Minibinder design against a halobacterial output domain

The target was the halobacterial output domain-containing protein from Haladaptatus.

Target sequence: MTSGDQFEPSTKTVNSLAIVEAVANREGVPALQLQPPLYEAVDPDALDTLLTTERSVSQSPITIQFEYAGYRIIVDSDDEFRIE

Starting binder: SLRKKAYKELLEEIEKKIEERGGMSREELIEILEKEGKEKGLSEEDIKLIAKLYHAYSDERTDRIIDKIFGEEEKEEKEEFKKLVKLIKKVLRQ

This is the structural model for those sequences.
């Protein structure tokens, strides 16, 4: 019996794997081959906490920027990020 | 279970090759996971989970996350997965 088709509802949350996969796609490599690990560039739990906390306390949008793997990552909202 | 068997066989394969060759490159590890892992029953979801654990969490936090993912009825599967992930992270970090 398989129960592996449970999907997390994540329609409004940027997650670190999505960022890694997007950068890995740009590099043309699998996510596991991409270096360095994301947590060396940013604390993914801290990023998620900041986005969640700021949304709960304030309606003002927040932009978070950091460098990862030679790219500039810009997180504009809970569900949108850009790679420059 | 088939997942426990896959984790155990991959762990043993990777350990054997490291011992025989005095190490393993990142590229060699990824080839093993993608080719032999698939043949042994490692799912794409397993690979994505391993990638998330490598990129998002330090070693100490990784164990706590794995504890939350696996149920109490999956203790042996969890233990094999922890061993596999720990070895994978060691190779990837060099």
């Amino acid at each position: 019996m398989t129960s592996g088709d449970q999907f997390e509802p994540s329609t409004k949350t940027v997650n670190s794997l999505a960022i890694v996969e997007a950068v890995a796609n740009r590099e043309g490599v699998p996510a596991l081959q991409l270096q360095p690990p994301l947590y060396e560039a940013v604390d993914p739990d801290a990023l998620d906490t900041l986005l969640t906390t700021e949304r709960s306390v304030s309606q003002s949008p927040i932009t978070i920027q950091f460098e990862y793997a030679g790219y500039r990552i810009i997180v504009d909202s809970d569900d949108e990020f850009r790679i420059e | 279970s088939l997942r426990k068997k896959a984790y155990k066989e991959l762990l043993e394969e990777i350990e054997k090759k490291i011992e025989e060759r005095g190490g393993m490159s990142r590229e060699e590890l990824i080839e093993i996971l993608e080719k032999e892992g698939k043949e042994k029953g490692l799912s794409e979801e397993d690979i994505k989970l391993i990638a998330k654990l490598y990129h998002a969490y330090s070693d100490e936090r990784t164990d706590r996350i794995i504890d939350k993912i696996f149920g109490e009825e999956e203790k042996e599967e969890k233990e094999e997965f922890k061993k596999l992930v720990k070895l994978i992270k060691k190779v990837l970090r060099q």

All structures and binding outcomes described here were computed, not measured.

Trial 1 put valine in place of the binder's Ile30, in helix 2, and predicted affinity increased. The shorter side chain still rested against target Pro30, Leu32 and Gln33. Elsewhere, binder Leu92 gained contact with target Leu32, while binder Tyr54 and Ala56 lost some packing. These changes did not clearly explain the gain. The Val30 variant became the working design.

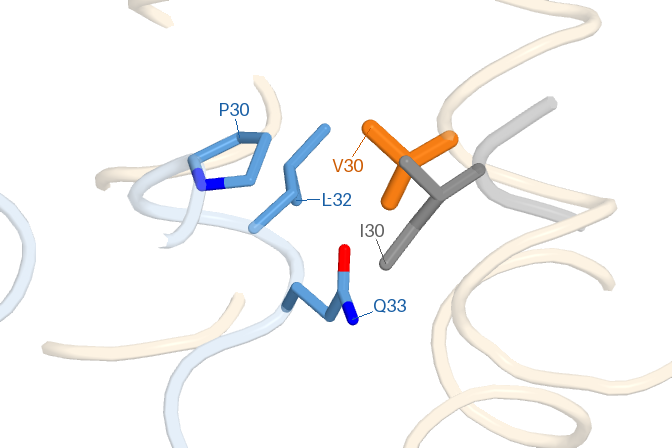
Valine (new, orange) in place of binder Ile30 (old, gray), with target Pro30, Leu32 and Gln33 (blue). Each close-up shows one of several predicted models, with close polar atoms joined by dashes; the text goes by what most predictions agree on, which may be fewer bonds.

Trial 2, serine in place of binder Val30, ranked worse. Serine only grazed target Pro30 and Gln33 and lost Leu32, suggesting that this patch needs more nonpolar surface than a small polar residue offers.

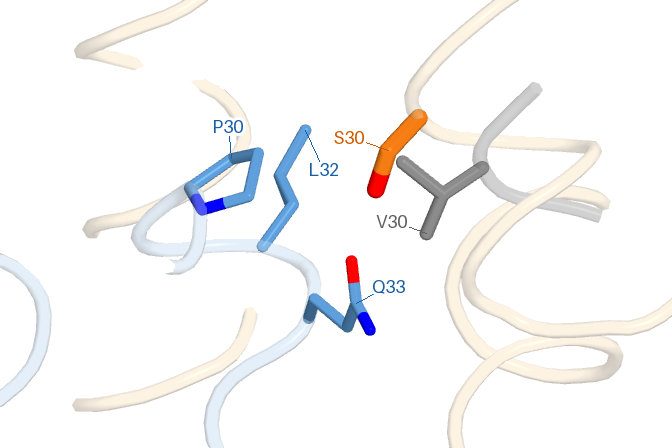
Serine in place of binder Val30, with target Pro30, Leu32 and Gln33.

In trial 3, asparagine in place of binder His55, in helix 3, gave a large predicted loss. Histidine had nestled against target Val20, Leu34 and Pro37 and hydrogen-bonded to Tyr68 and the backbone of Ala31, Leu38 and Tyr39. Asparagine kept only the Val20 contact and a bond to the Leu38 backbone. The thinner network probably accounted for the loss.

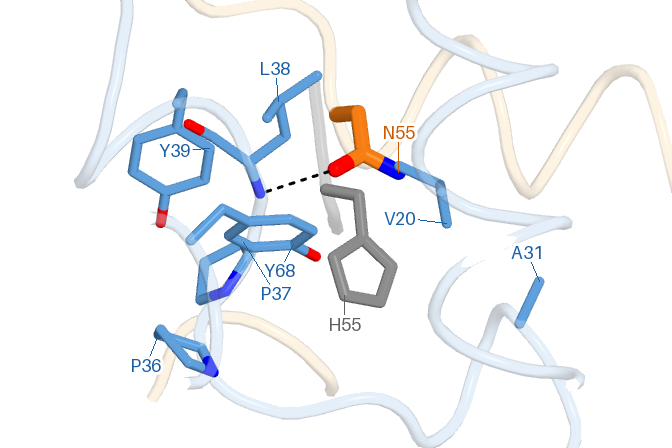
Asparagine in place of binder His55, with target Val20, Ala31, Pro37, Leu38, Tyr39 and Tyr68.

Proline in place of binder Ala56, in trial 4, was predicted to impair binding severely. Alanine had only brushed target Ser16, Tyr39 and Pro44, but with proline the binder could not be placed reliably. Lacking a backbone NH, proline may have distorted the end of helix 3 beside His55.

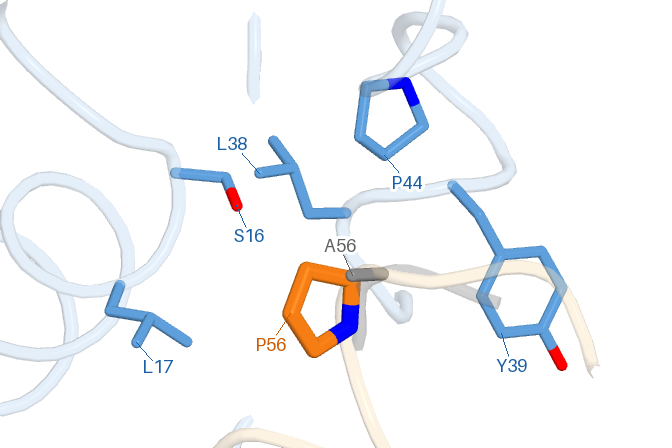
Proline in place of binder Ala56, with target Ser16, Leu17, Leu38, Tyr39 and Pro44.

Trial 5 combined lysine in place of binder Leu33, leucine in place of Glu34 and methionine in place of Arg93. Predicted affinity decreased sharply. These positions, in helices 2 and 5, had at most faint target contacts before and after. The binder shifted, however, and its Val30 lost target Pro30 and Leu32, while its Arg26 left target Gln35. No single replacement could be blamed.

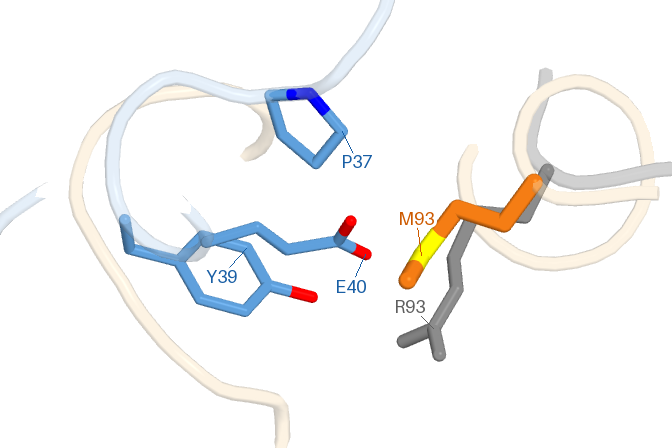
Methionine in place of binder Arg93, with target Pro37, Tyr39 and Glu40.

Trial 6 introduced methionine in place of binder Gly37, phenylalanine in place of Tyr54 and alanine in place of His55, and the combination was expected to hurt. Met37 stayed clear of the target. In a shifted pose, Phe54 lay against target Leu32, without tyrosine's hydrogen bond to Gln35 or its Pro37 contact. Ala55 reached target Val20 and Ala31 but kept only a backbone bond to Leu38. Lost hydrogen bonding was a plausible cause, though the replacements were not separated.

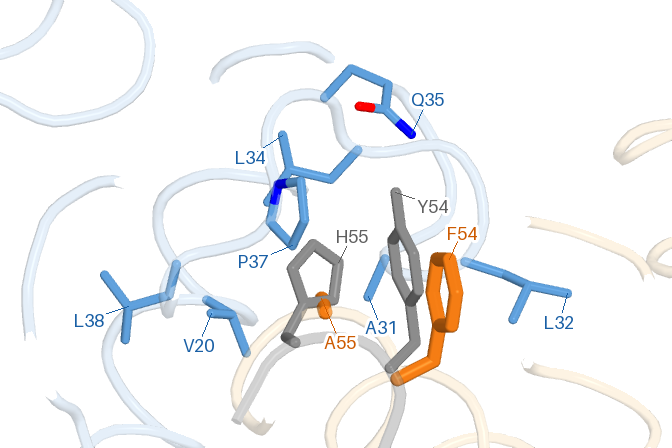
Alanine in place of binder His55 and phenylalanine in place of Tyr54, with target Val20, Ala31, Leu32, Gln35 and Leu38.

With serine in place of binder Glu34, leucine in place of Tyr57 and lysine in place of Arg93, trial 7 ranked worse. Leu57, in the loop after helix 3, pressed more closely on target Tyr39, while positions 34 and 93 lost their marginal contacts. The contacts offered no clear reason for the decline.

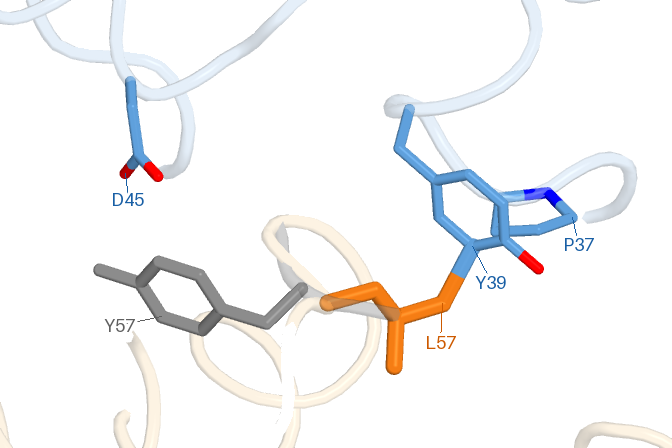
Leucine in place of binder Tyr57, with target Pro37, Tyr39 and Asp45.

Trial 8 tested histidine in place of binder Glu27, isoleucine in place of Ala51 and phenylalanine in place of Tyr57. Predicted affinity was about the same. Ile51, in helix 3, added target Leu17 and Ala31 to alanine's Leu32 contact, and the other two positions remained peripheral. The extra hydrophobic contact brought no net benefit in this combination, so the working design stayed unchanged.

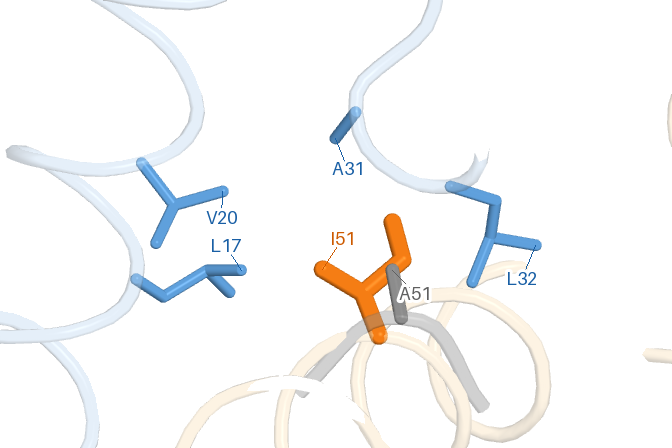
Isoleucine in place of binder Ala51, with target Leu17, Val20, Ala31 and Leu32.

Alanine in place of binder Lys52, in helix 3, produced a predicted loss in trial 9. Both residues only skimmed target Leu17, leaving the result unexplained by contacts. Removing a positive charge near an acidic target may have contributed.

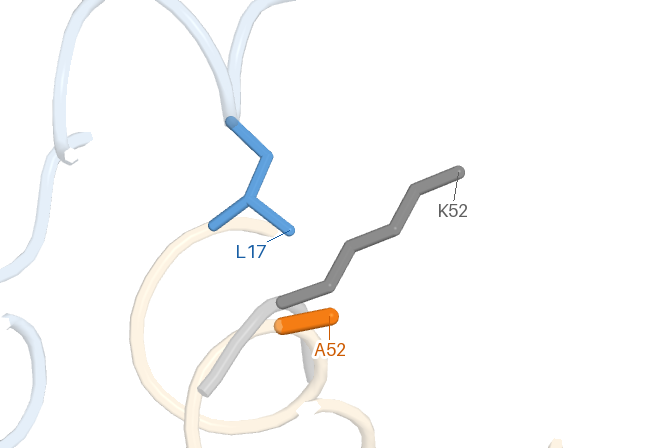
Alanine in place of binder Lys52, with target Leu17.

In trial 10, arginine in place of binder His55 was predicted to impair binding. The longer side chain spread onto target Ala31 and Leu32 and bonded to the Leu34 backbone, but the hydrogen bonds to Ala31, Tyr39 and Tyr68 disappeared. The binder also moved, pulling its Val30 off target Pro30 and Gln33. Polar geometry seemed to matter more here than added bulk.

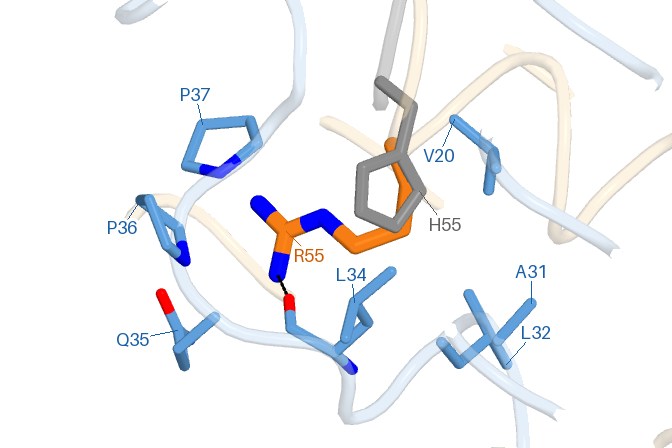
Arginine in place of binder His55, with target Val20, Ala31, Leu32, Leu34 and Pro37.

Trial 11, isoleucine in place of binder Lys48, left the ranking essentially level. This helix 3 position gave up a faint contact with target Glu21 and remained at the edge of Leu17. Binder Arg93 gained a salt bridge to target Glu40, with no evident net benefit. Lysine was retained.

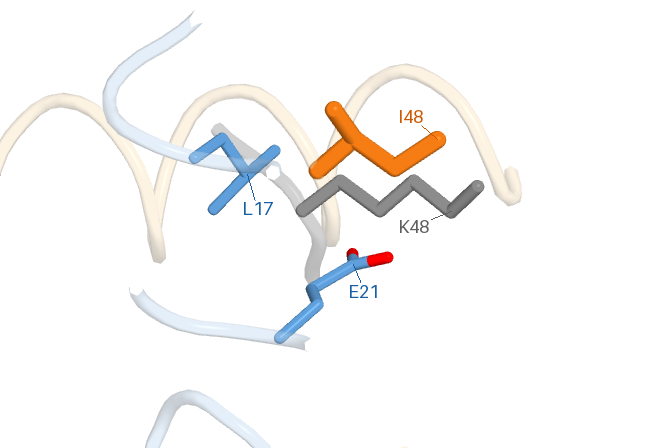
Isoleucine in place of binder Lys48, with target Leu17 and Glu21.

Trial 12 placed proline in place of binder Glu27, with little predicted effect. Proline sat more snugly against target Gln33 and was probably tolerated because the first turn of a helix, here helix 2, does not need its backbone NH. It was not carried forward.

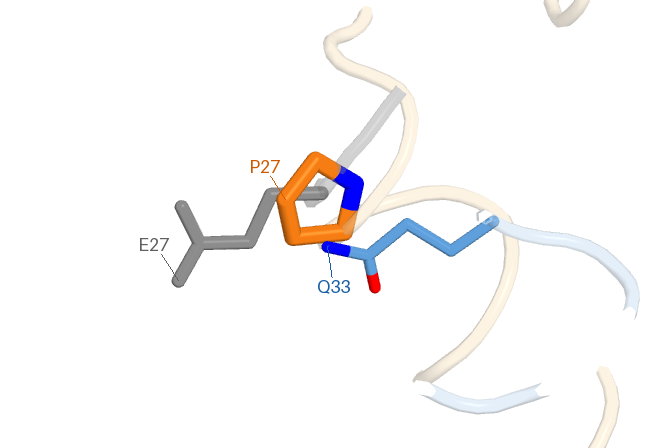
Proline in place of binder Glu27, with target Gln33.

Trial 13 combined asparagine in place of binder His55, proline in place of Ser58 and glutamine in place of Arg61. Predicted affinity increased. The binder settled into a new pose in which Asn55 touched target Val20 and Pro37 and hydrogen-bonded to Tyr68 and the backbone of Ala31, Leu34 and Leu38. In the loop, Pro58 lay against target Tyr39 and Pro44, where serine had only grazed Tyr39. Gln61, in helix 4, stayed against target Asp45 without arginine's salt bridge.

Asparagine alone had ranked far worse in trial 3, so its fit evidently depended on one or both accompanying replacements, perhaps through a loop stiffened by proline. All three entered the working design.

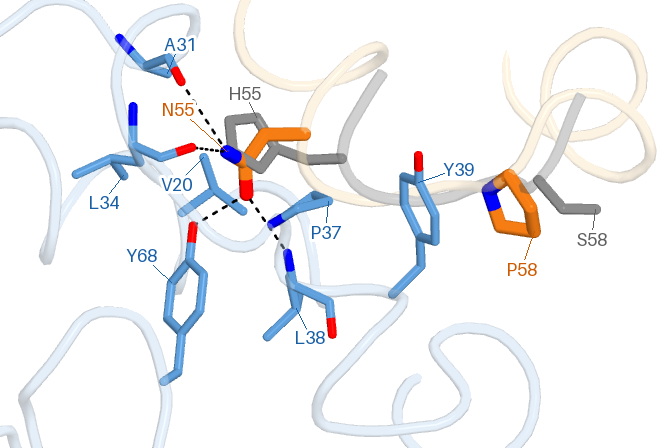
Asparagine in place of binder His55 and proline in place of Ser58, with target Val20, Ala31, Leu34, Leu38, Tyr39 and Tyr68.

Glutamate in place of binder Gln61, in trial 14, ranked far worse. The residue lost its hold on target Asp45, and binder Pro58 came away from target Pro44. Glutamate is nearly the same shape as glutamine, so repulsion from target Asp43 and Asp45 was the likely cause.

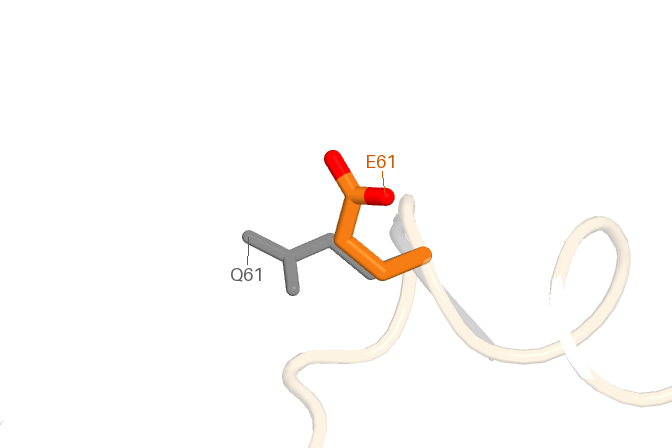
Glutamate in place of binder Gln61, with the old binder laid onto the new pose and no target residue close enough to draw.

In trial 15, lysine in place of binder Glu34 made no appreciable predicted difference. Only a glancing contact with target Pro30 was lost, consistent with a position at the margin of the interface. Glutamate stayed.

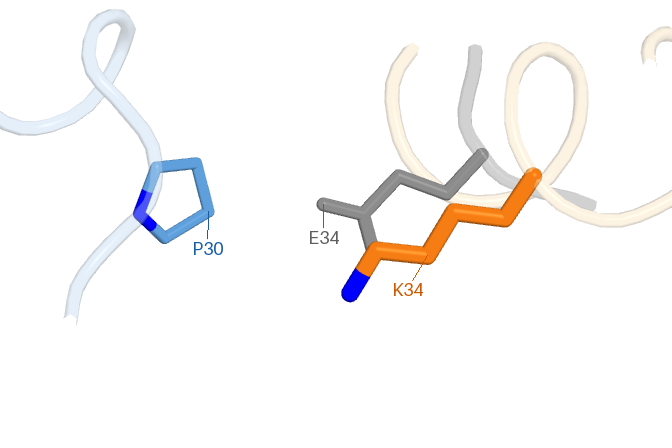
Lysine in place of binder Glu34, with target Pro30.

Trial 16, valine in place of binder Tyr54, was predicted to improve binding. Both side chains leaned on target Leu32, so the contacts did not explain the gain. A compact hydrophobic group may simply have suited the new pose better. Val54 joined the working design.

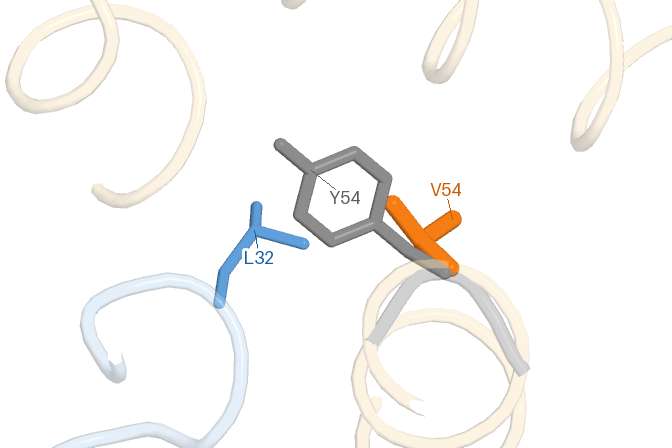
Valine in place of binder Tyr54, with target Leu32.

Trial 17 brought phenylalanine in place of binder Val54, methionine in place of Asn55 and histidine in place of Gln61, for a large predicted loss. Phe54 kept the contact with target Leu32. Met55 covered more nonpolar surface but lost the hydrogen bonds to target Ala31, Leu34 and Tyr68. His61 bonded to target Asp45 but not Asp43, and binder Pro58 lost target Pro44. The missing bonds at position 55 were a plausible cause, though not an isolated one.

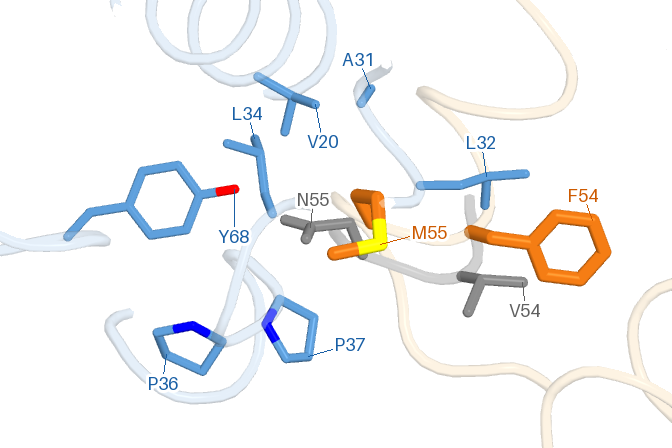
Methionine in place of binder Asn55 and phenylalanine in place of Val54, with target Val20, Ala31, Leu32, Leu34, Pro37 and Tyr68.

The best design was that of trial 16, carrying Val30, Val54, Asn55, Pro58 and Gln61. It ranked far better than the start, with a confidently predicted interface.

Final binder: SLRKKAYKELLEEIEKKIEERGGMSREELVEILEKEGKEKGLSEEDIKLIAKLVNAYPDEQTDRIIDKIFGEEEKEEKEEFKKLVKLIKKVLRQ

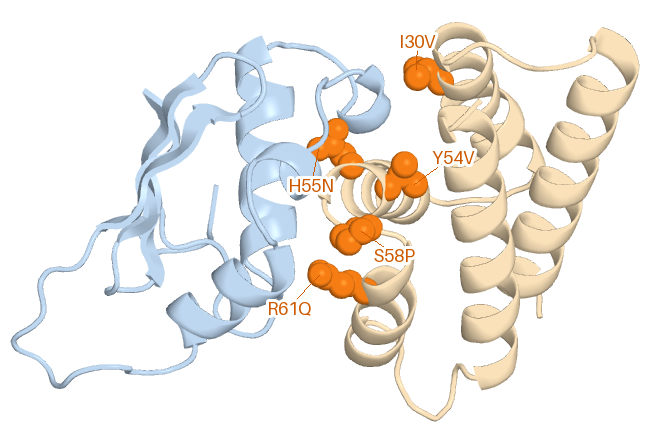
The final complex, with the target pale blue, the binder pale orange and side chains that differ from the start as orange spheres.

For this target, the predictions favor a nonpolar cluster around its Leu32, supplied by binder Leu29, Val30, Ala51, Val54 and Leu92, with compact valines at 30 and 54. Binder position 55 is best served by a polar side chain that bonds to target Tyr68 and the exposed backbone at Ala31 and Leu38. Histidine did so in the original setting, and asparagine did so only alongside Pro58 and Gln61. That proline covers target Tyr39 and Pro44.

The target's acidic residues favor hydrogen-bond donors or positive charges. In the final model, binder Lys52 paired with target Glu21, Gln61 with Asp43 and Asp45, Arg64 with Asp45, and Tyr57 with Asp48. The predictions argue against binder serine at 30, alanine at 52, proline at 56 and negative charge at 61, and against trading the hydrogen bonds at 55 for bulk.